User: What chemical problem does this site pose? The target is a DUF6398 domain-containing protein from a Phycisphaerae bacterium, and the binder is a nanobody.

Target sequence: MAAQPQIDERSCRESLERFFGDHPDTATQRRALKALRLLAACETPLRGKPEGWAAGIIYSLANQDRRACGVPGLLNSEVEALFGVSIGTIRKRAAQIERLLAV

Starting nanobody sequence: QVQLQESGGGVVGPGGSLRLACAFSGRTSSIYLAAWFRQTPGEERDFVAAIFLSDGVASYGDFVEGRFTITRDNAKNTVNLQMNFLKPEDTADYYCAAFVKLPSGPSAAYWGQGTQVTVSS

A model of the two together, with the target as the first chain:
Amino acid sequence: MAAQPQIDERSCRESLERFFGDHPDTATQRRALKALRLLAACETPLRGKPEGWAAGIIYSLANQDRRACGVPGLLNSEVEALFGVSIGTIRKRAAQIERLLAV
Amino acid sequence: QVQLQESGGGVVGPGGSLRLACAFSGRTSSIYLAAWFRQTPGEERDFVAAIFLSDGVASYGDFVEGRFTITRDNAKNTVNLQMNFLKPEDTADYYCAAFVKLPSGPSAAYWGQGTQVTVSS
Repeated sequence: MAAQPQIDERSCRESLERFFGDHPDTATQRRALKALRLLAACETPLRGKPEGWAAGIIYSLANQDRRACGVPGLLNSEVEALFGVSIGTIRKRAAQIERLLAV
Repeated sequence: QVQLQESGGGVVGPGGSLRLACAFSGRTSSIYLAAWFRQTPGEERDFVAAIFLSDGVASYGDFVEGRFTITRDNAKNTVNLQMNFLKPEDTADYYCAAFVKLPSGPSAAYWGQGTQVTVSS
């Protein structure tokens, strides 16, 4: 049946836009917004704070590019503060995103 | 280059309130983001709350559940954490952090020494 939105796409996009306003990276921003559109199209409900999904997107993209933990040039505590979520939540969201979008 | 001093910790009964303060000194105009974290012995540091100093937009860790409020006073170079409805699980050392964005290279983080909050009978 008609379900609630799979993800709060507007709030997540605003969170990403704030991040890239402070940390300009046009190529990564384009990839992040594409990932958000793909997540919004998923049938599975993706509940939780939209900021956690935004942080998860950024974290997963950083891991793909560098095969490393963490967001380059940022401390994990800064990433937590920027998005308002714990590192545990961020890692969990990144793993979910990698599963949903890698197939 | 930035120094932080926390205050306001103490002992309070369950359901009680405390107000933590974080005072900045030094090159305080370079700070763009401030936050509170907490840590119990033997555990990793938990995110509590954050606030952007330019516009006052605030965020909170999930466990906060509306009980805490972070605010800023840019004129006084302070950030405060009002903690209400305290639970024994909130017992921890609370640390203030300030983040300085650099034009290139890694961001810098500055930490206070911590203030203990103990919620018990």

Expert: It is a mixed surface. The target offers a greasy patch, Ala81 and Leu82, with charges close by: Arg18 and Lys49 are positive, Asp22 and Glu78 negative. A binder has to cover the grease without stranding the charges. In the starting design, the binder's Leu33, Phe47, Ala50 and Phe52 cover the patch, Asp55 and Asp62 pair with Arg18 and Lys49, Lys101 pairs with Asp22, and Tyr32 and Ser107 hydrogen-bond to Glu78. Phe99 lies against Ser77 and Glu78.

Binder numbers simply count along the chain shown. Structures and binding outcomes here are all computed; none has been measured. A candidate predicted to improve becomes the parent; otherwise the parent stands.

User: Start with CDR1 and CDR2. Can the Y32R + A50V variant out-bind the parent?

Expert: No, it is predicted to fall far short. In the parent, Tyr32 hydrogen-bonds to the target's Glu78 and rests on Leu82, while Ala50 sits against Ala81. The model finds no placement for the variant that it trusts, so the new contacts can't be read. One plausible reason is that arginine gives up the aromatic ring that covered Leu82, but the two mutations aren't separated.

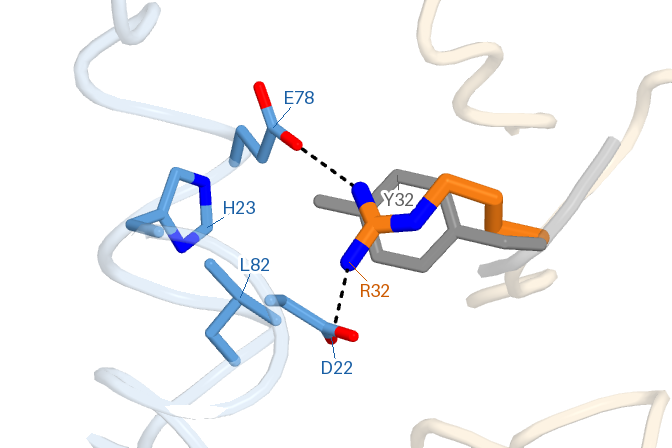
Y32R near the target's Asp22, His23, Glu78 and Leu82, with the old side chain in gray, the new one in orange and target residues in blue. Dashes in these pictures mark polar contacts in a single prediction; the text counts only contacts that most of the models share.

User: Would ordering Y32M + F52S, in CDR1 and CDR2, give me a better binder than the parent?

Expert: No, a worse binder is predicted. Tyr32 loses its hydrogen bond and its hold on Leu82, and Met32 only grazes Glu78. Phe52 had covered Arg18 and Leu82; Ser52 makes just slight contact with Arg18. Lys101's salt bridge with Asp22 goes too. Two aromatic side chains have been swapped for smaller or more flexible ones, which probably leaves Leu82 exposed.

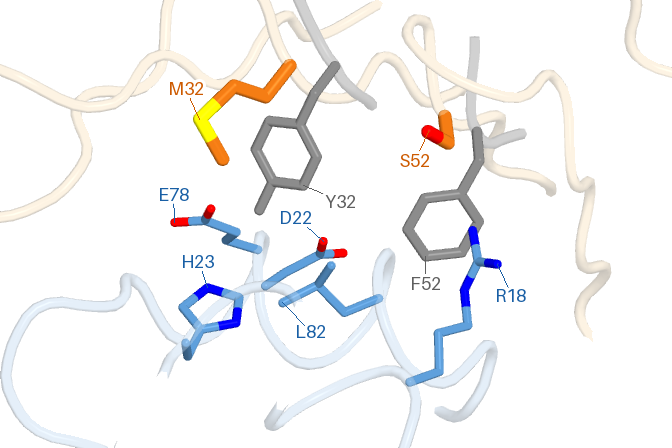
Y32M and F52S beside the target's Arg18, Asp22, His23, Glu78 and Leu82.

User: Is L33Y + P106Y expected to increase the affinity? One mutation is in CDR1, the other in CDR3.

Expert: No; a large decrease is expected. Leu33 nestles against Ala81 and Leu82, and Pro106 lightly meets Gly73. With tyrosine at both positions, no trustworthy placement emerges. The added bulk may not fit where the parent packs closely, though the pair can't show which tyrosine does the harm.

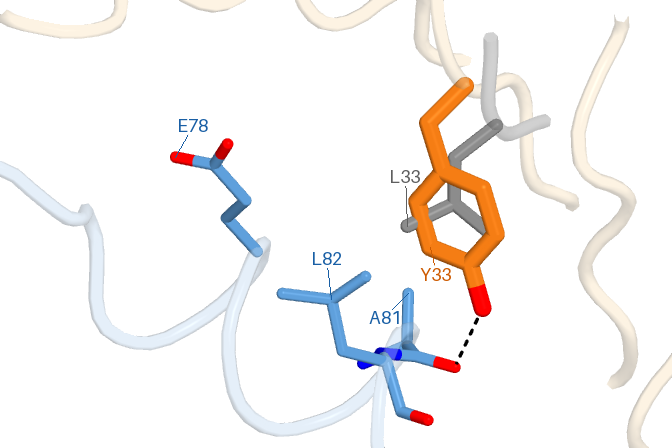
L33Y by the target's Glu78, Ala81 and Leu82.

User: With respect to the target, does the L53M + F99Y variant bind more tightly than the parent?

Expert: No, predicted binding is essentially unchanged. Residue 53, in CDR2, has no steady target contact before or after. In CDR3, Tyr99 keeps Phe99's packing on Ser77 and Glu78 and adds hydrogen bonds to Ser77, both to its side chain and to its backbone. The contacts look richer, yet they don't explain why there is no gain.

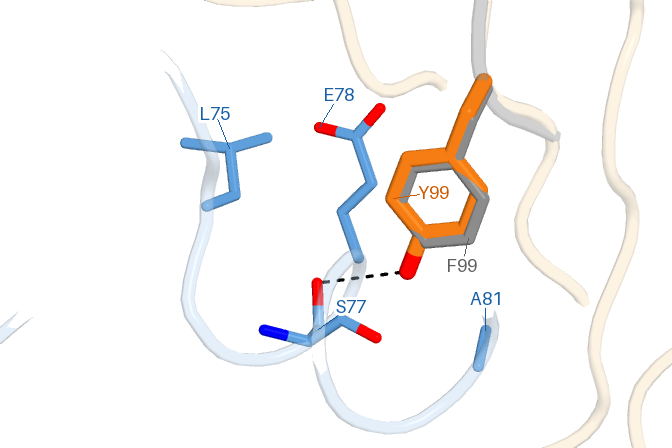
F99Y alongside the target's Leu75, Ser77, Glu78 and Ala81.

User: Had Y32Q + F99Y been chosen, would the binder have held on more firmly?

Expert: No, about as firmly as before, by prediction. Gln32 loses the contacts that Tyr32 made with Glu78 and Leu82, while Tyr99 again packs on Ser77 and Glu78 and hydrogen-bonds to Ser77. The new polar contacts may offset the lost ones, but the pair doesn't prove it.

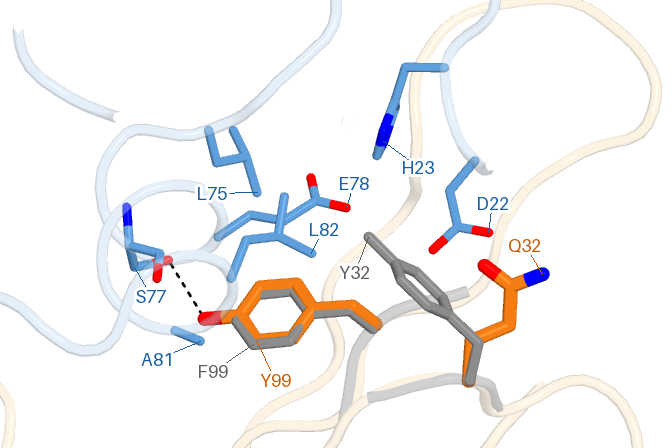
Y32Q and F99Y around the target's Asp22, His23, Leu75, Ser77, Glu78, Ala81 and Leu82.

User: Now CDR2 alone. If the parent acquires F52W + S54G, which direction would binding move?

Expert: Probably nowhere; it is predicted to stay flat. Trp52 still covers Arg18 and Leu82, and its polar ring nitrogen allows something phenylalanine cannot do: a hydrogen bond to Asp22. Gly54 drops a slight contact with Arg18. Nearby, Val57 now packs on Arg18, while Phe47 leaves Val85. Gains and losses may roughly cancel.

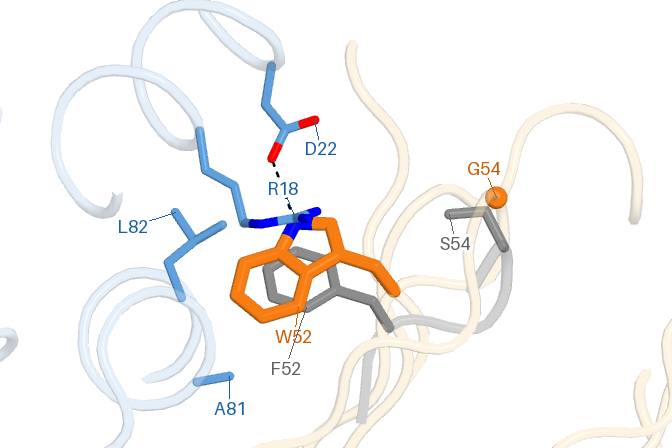
F52W and S54G near the target's Arg18, Asp22, Ala81 and Leu82.

User: Can the S54N + F99E variant, changed in CDR2 and CDR3, out-bind the parent?

Expert: No, it is predicted to fall far short. Ser54 contributes little, but Phe99 lies on Ser77 and Glu78. The variant has no reliable modelled placement. Glutamate lacks the aromatic ring that covered those residues, a likely part of the problem, though Asn54 came along as well.

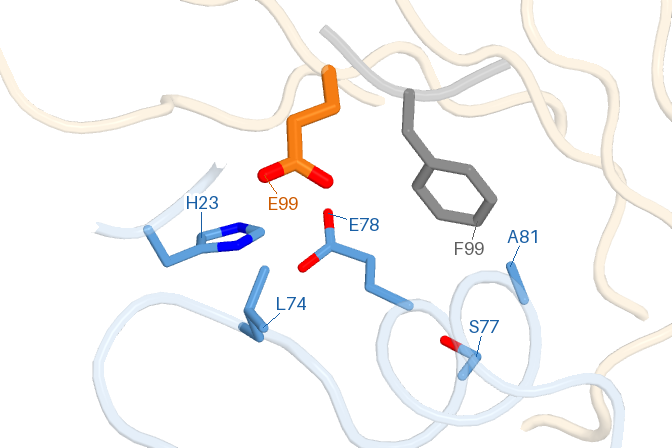
F99E facing the target's His23, Leu74, Ser77, Glu78 and Ala81.

User: Would ordering D55W + K101Q give me a better binder?

Expert: No, a worse one is predicted. Asp55 in CDR2 forms a salt bridge with Arg18, and Lys101 in CDR3 forms one with Asp22. Trp55 still packs on Arg18 but can't pair with its charge, and neutral Gln101 only brushes Asp22 and His23. Losing both charge pairs at once is the probable cost; how it divides between them is unknown.

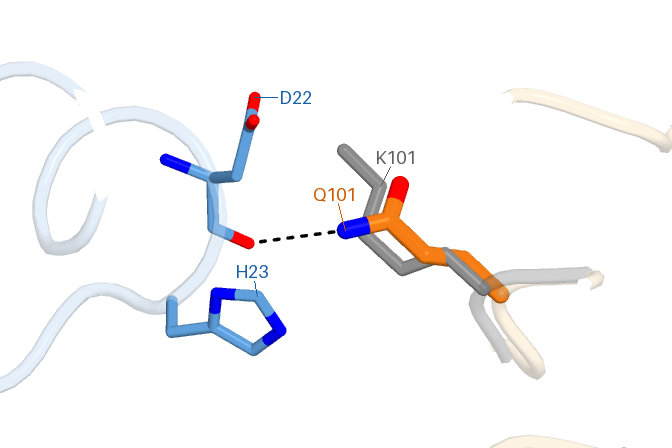
K101Q next to the target's Asp22 and His23.

User: Is F52W + F99Y expected to increase the affinity for the target?

Expert: Yes, an increase is expected. Trp52 keeps its cover over Arg18 and Leu82 and hydrogen-bonds to Asp22. Tyr99 packs on Leu75, Ser77 and Glu78 and hydrogen-bonds to Ser77. Around them, Tyr32 gains a hydrogen bond to His23 and Val57 packs on Arg18. Lys101 gives up its salt bridge with Asp22 and moves onto His23, and Phe47 leaves Val85. Each mutation only tied in its earlier pairing, so the benefit may depend on having both: large aromatic side chains that also offer a polar group. This variant is the new parent, carrying Trp52 and Tyr99.

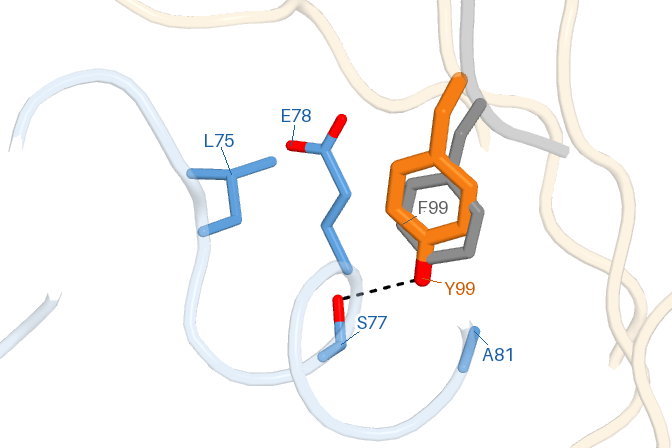
F99Y against the target's Leu75, Ser77, Glu78 and Ala81.

User: From that parent, does the W52Y + Y99K variant bind more tightly?

Expert: No; predicted binding is far weaker. Trp52's cover over Arg18 and Leu82 and Tyr99's contacts with Leu75, Ser77 and Glu78 are both put at risk, and the model gives no dependable placement to show what replaces them. Lysine's positive charge might seem to suit Glu78, but it brings no aromatic ring, which may matter more here. The effect of Tyr52 isn't isolated.

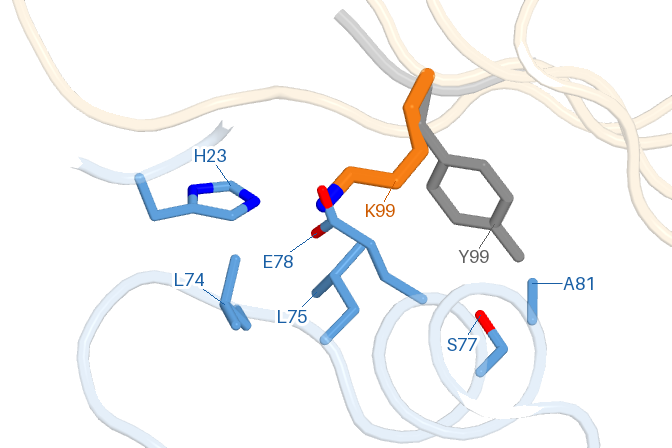
Y99K laid onto the parent's pose, with the target's His23, Leu74, Leu75, Ser77, Glu78 and Ala81.

User: Had G105S + P106G been chosen in CDR3, would the binder have held on more firmly?

Expert: No, about as firmly as before, by prediction. Ser105 touches Gly73 as lightly as Gly105 did. Gly106 loses most of proline's packing on Gly73, while Lys101 picks up contact with Asp22. This edge of the interface probably carries little of the binding.

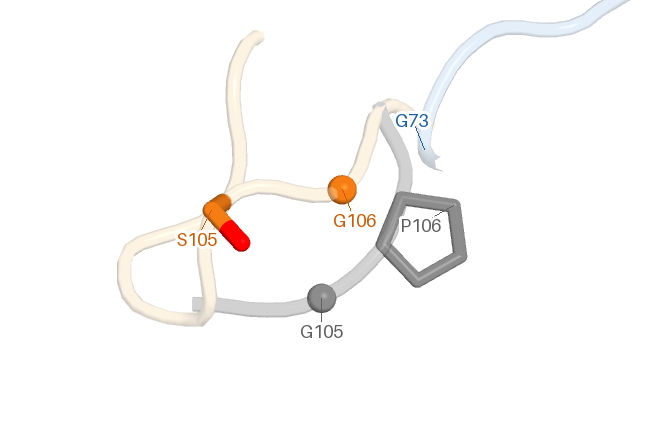
G105S and P106G at the target's Gly73.

User: If the parent acquires L33I + S59N, in CDR1 and CDR2, which way would binding move?

Expert: Upward, most likely. Ile33 holds the same ground on Ala81 and Leu82. Ser59's side chain had hydrogen-bonded to the backbone of Ala81; Asn59 reaches the backbone of both Ala81 and Leu82 and also packs on Gly84. Arg45 loses contact with Ser77. Asparagine's longer polar side chain is a reasonable explanation, but Ile33 may contribute. The variant becomes the parent, adding Ile33 and Asn59 to Trp52 and Tyr99.

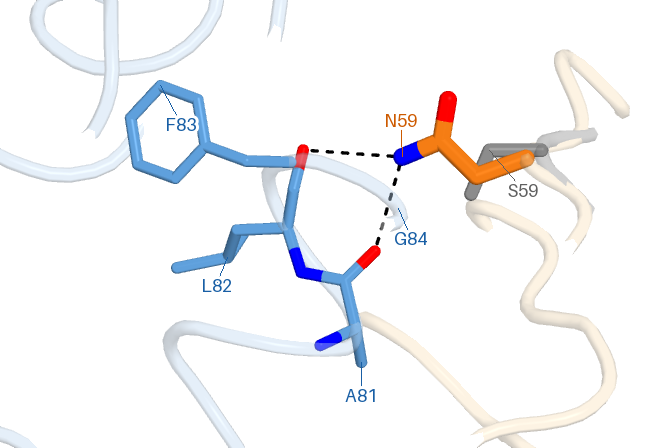
S59N reaching toward the target's Ala81, Leu82, Phe83 and Gly84.

User: Can the I33V + Y99P variant out-bind this parent?

Expert: No, it is predicted to fall far short. Ile33 packs on Ala81 and Leu82, and Tyr99 packs on Leu75, Ser77 and Glu78 while hydrogen-bonding to Ser77. No credible placement is modelled for the variant. Proline has neither an aromatic ring nor a polar side-chain group, so it probably can't replace Tyr99; the share due to Val33 is unclear.

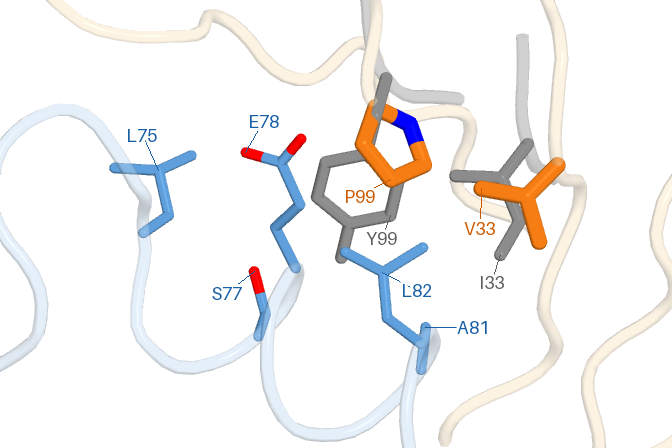
I33V and Y99P near the target's Leu75, Ser77, Glu78, Ala81 and Leu82.

User: Would ordering Y32F + A50Q give me a better binder?

Expert: No, a far worse one is predicted. Phe32 still packs on Leu82 but, without tyrosine's hydroxyl, loses the hydrogen bonds to His23 and Glu78. Gln50 gains a hydrogen bond to Ala81's backbone and packs on Gly84, yet the whole binder shifts. Ile33 and Phe47 leave Ala81, and Trp52 loses its hydrogen bond to Asp22. The larger side chain at 50 may be what displaces the binder, though Phe32 could share the blame.

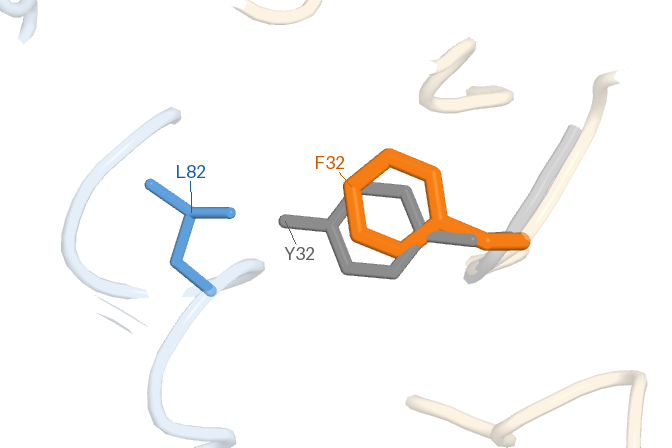
Y32F at the target's Leu82, with the old binder laid onto the shifted pose.

User: Is A35I + N59S expected to increase the affinity?

Expert: No; a large decrease is expected. Ala35, in CDR1, just meets Ala81, and Asn59 holds the backbone of Ala81 and Leu82. The variant's placement is too uncertain to read. Serine at 59 served in earlier parents, so isoleucine's extra bulk at 35 is a suspect, but nothing here tests it alone.

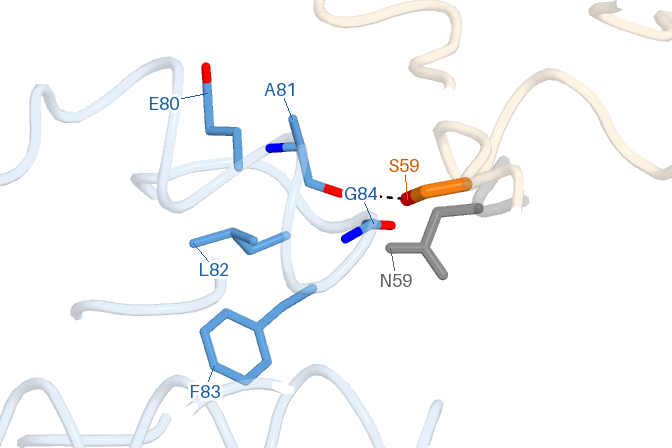
N59S by the target's Glu80, Ala81, Leu82, Phe83 and Gly84.

User: With respect to the target, does the W52V + N59V variant, with both changes in CDR2, bind more tightly?

Expert: No; predicted binding is far weaker. Val52 makes no steady contact, so the cover over Arg18 and Leu82 and the hydrogen bond to Asp22 all vanish. Val59 still packs on Gly84 but loses the hydrogen bonds to the backbone of Ala81 and Leu82. Tyr32 also loses Asp22, Leu82 and its hydrogen bond to His23. Valine is small and nonpolar, so it likely can't do either job.

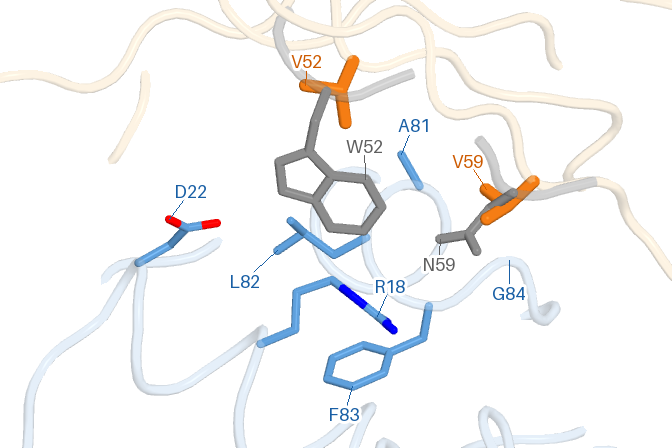
W52V and N59V near the target's Arg18, Asp22, Ala81, Leu82, Phe83 and Gly84.

User: Which design stands as the best?

Expert: The parent carrying L33I + F52W + S59N + F99Y. It is predicted to bind far better than the starting design, and its modelled interface earns moderate confidence.

Best nanobody sequence: QVQLQESGGGVVGPGGSLRLACAFSGRTSSIYIAAWFRQTPGEERDFVAAIWLSDGVANYGDFVEGRFTITRDNAKNTVNLQMNFLKPEDTADYYCAAYVKLPSGPSAAYWGQGTQVTVSS

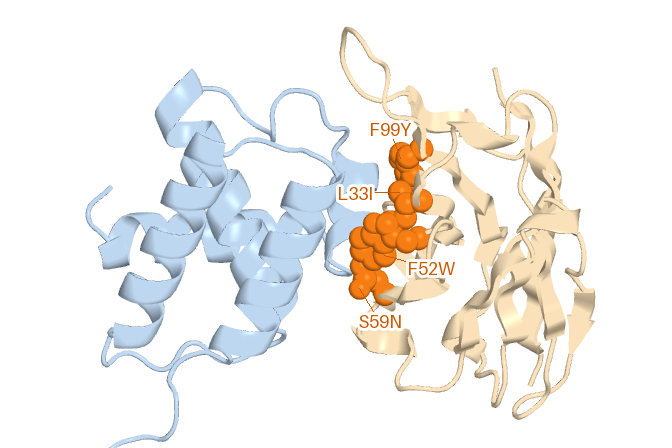
The whole final complex, with the target in pale blue, the binder in pale orange and the side chains that differ from the start as orange spheres.

User: So what does this target want from a binder?

Expert: The predictions favor a broad, partly polar aromatic surface around a closely packed center. At 52, tryptophan looks best, covering Arg18 and Leu82 while hydrogen-bonding to Asp22; serine and valine both appeared in weaker variants. At 99, keep an aromatic, preferably tyrosine for Ser77; glutamate, lysine and proline each came with a large predicted loss.

Near Ala81 and Leu82, position 33 favors leucine or isoleucine, and position 50 favors small alanine. Tyrosine or valine at 33, and valine or glutamine at 50, all featured in far weaker variants, though always beside another mutation. At 59, a polar side chain that reaches the target's backbone is favored, asparagine over valine.

Tyrosine is the safest choice at 32, where it meets Leu82, His23 and Glu78, although glutamine beside Tyr99 was predicted to tie. Keep Asp55 facing Arg18, and a positive charge at 101 near Asp22, with the caveat that those two were only tested together. Asp62 pairs with Lys49 throughout and was never varied. The edge near Gly73 seems to tolerate small changes at 105 and 106. Above all, avoid adding bulk at the packed center or trading the aromatics at 52 and 99 for small or charged side chains.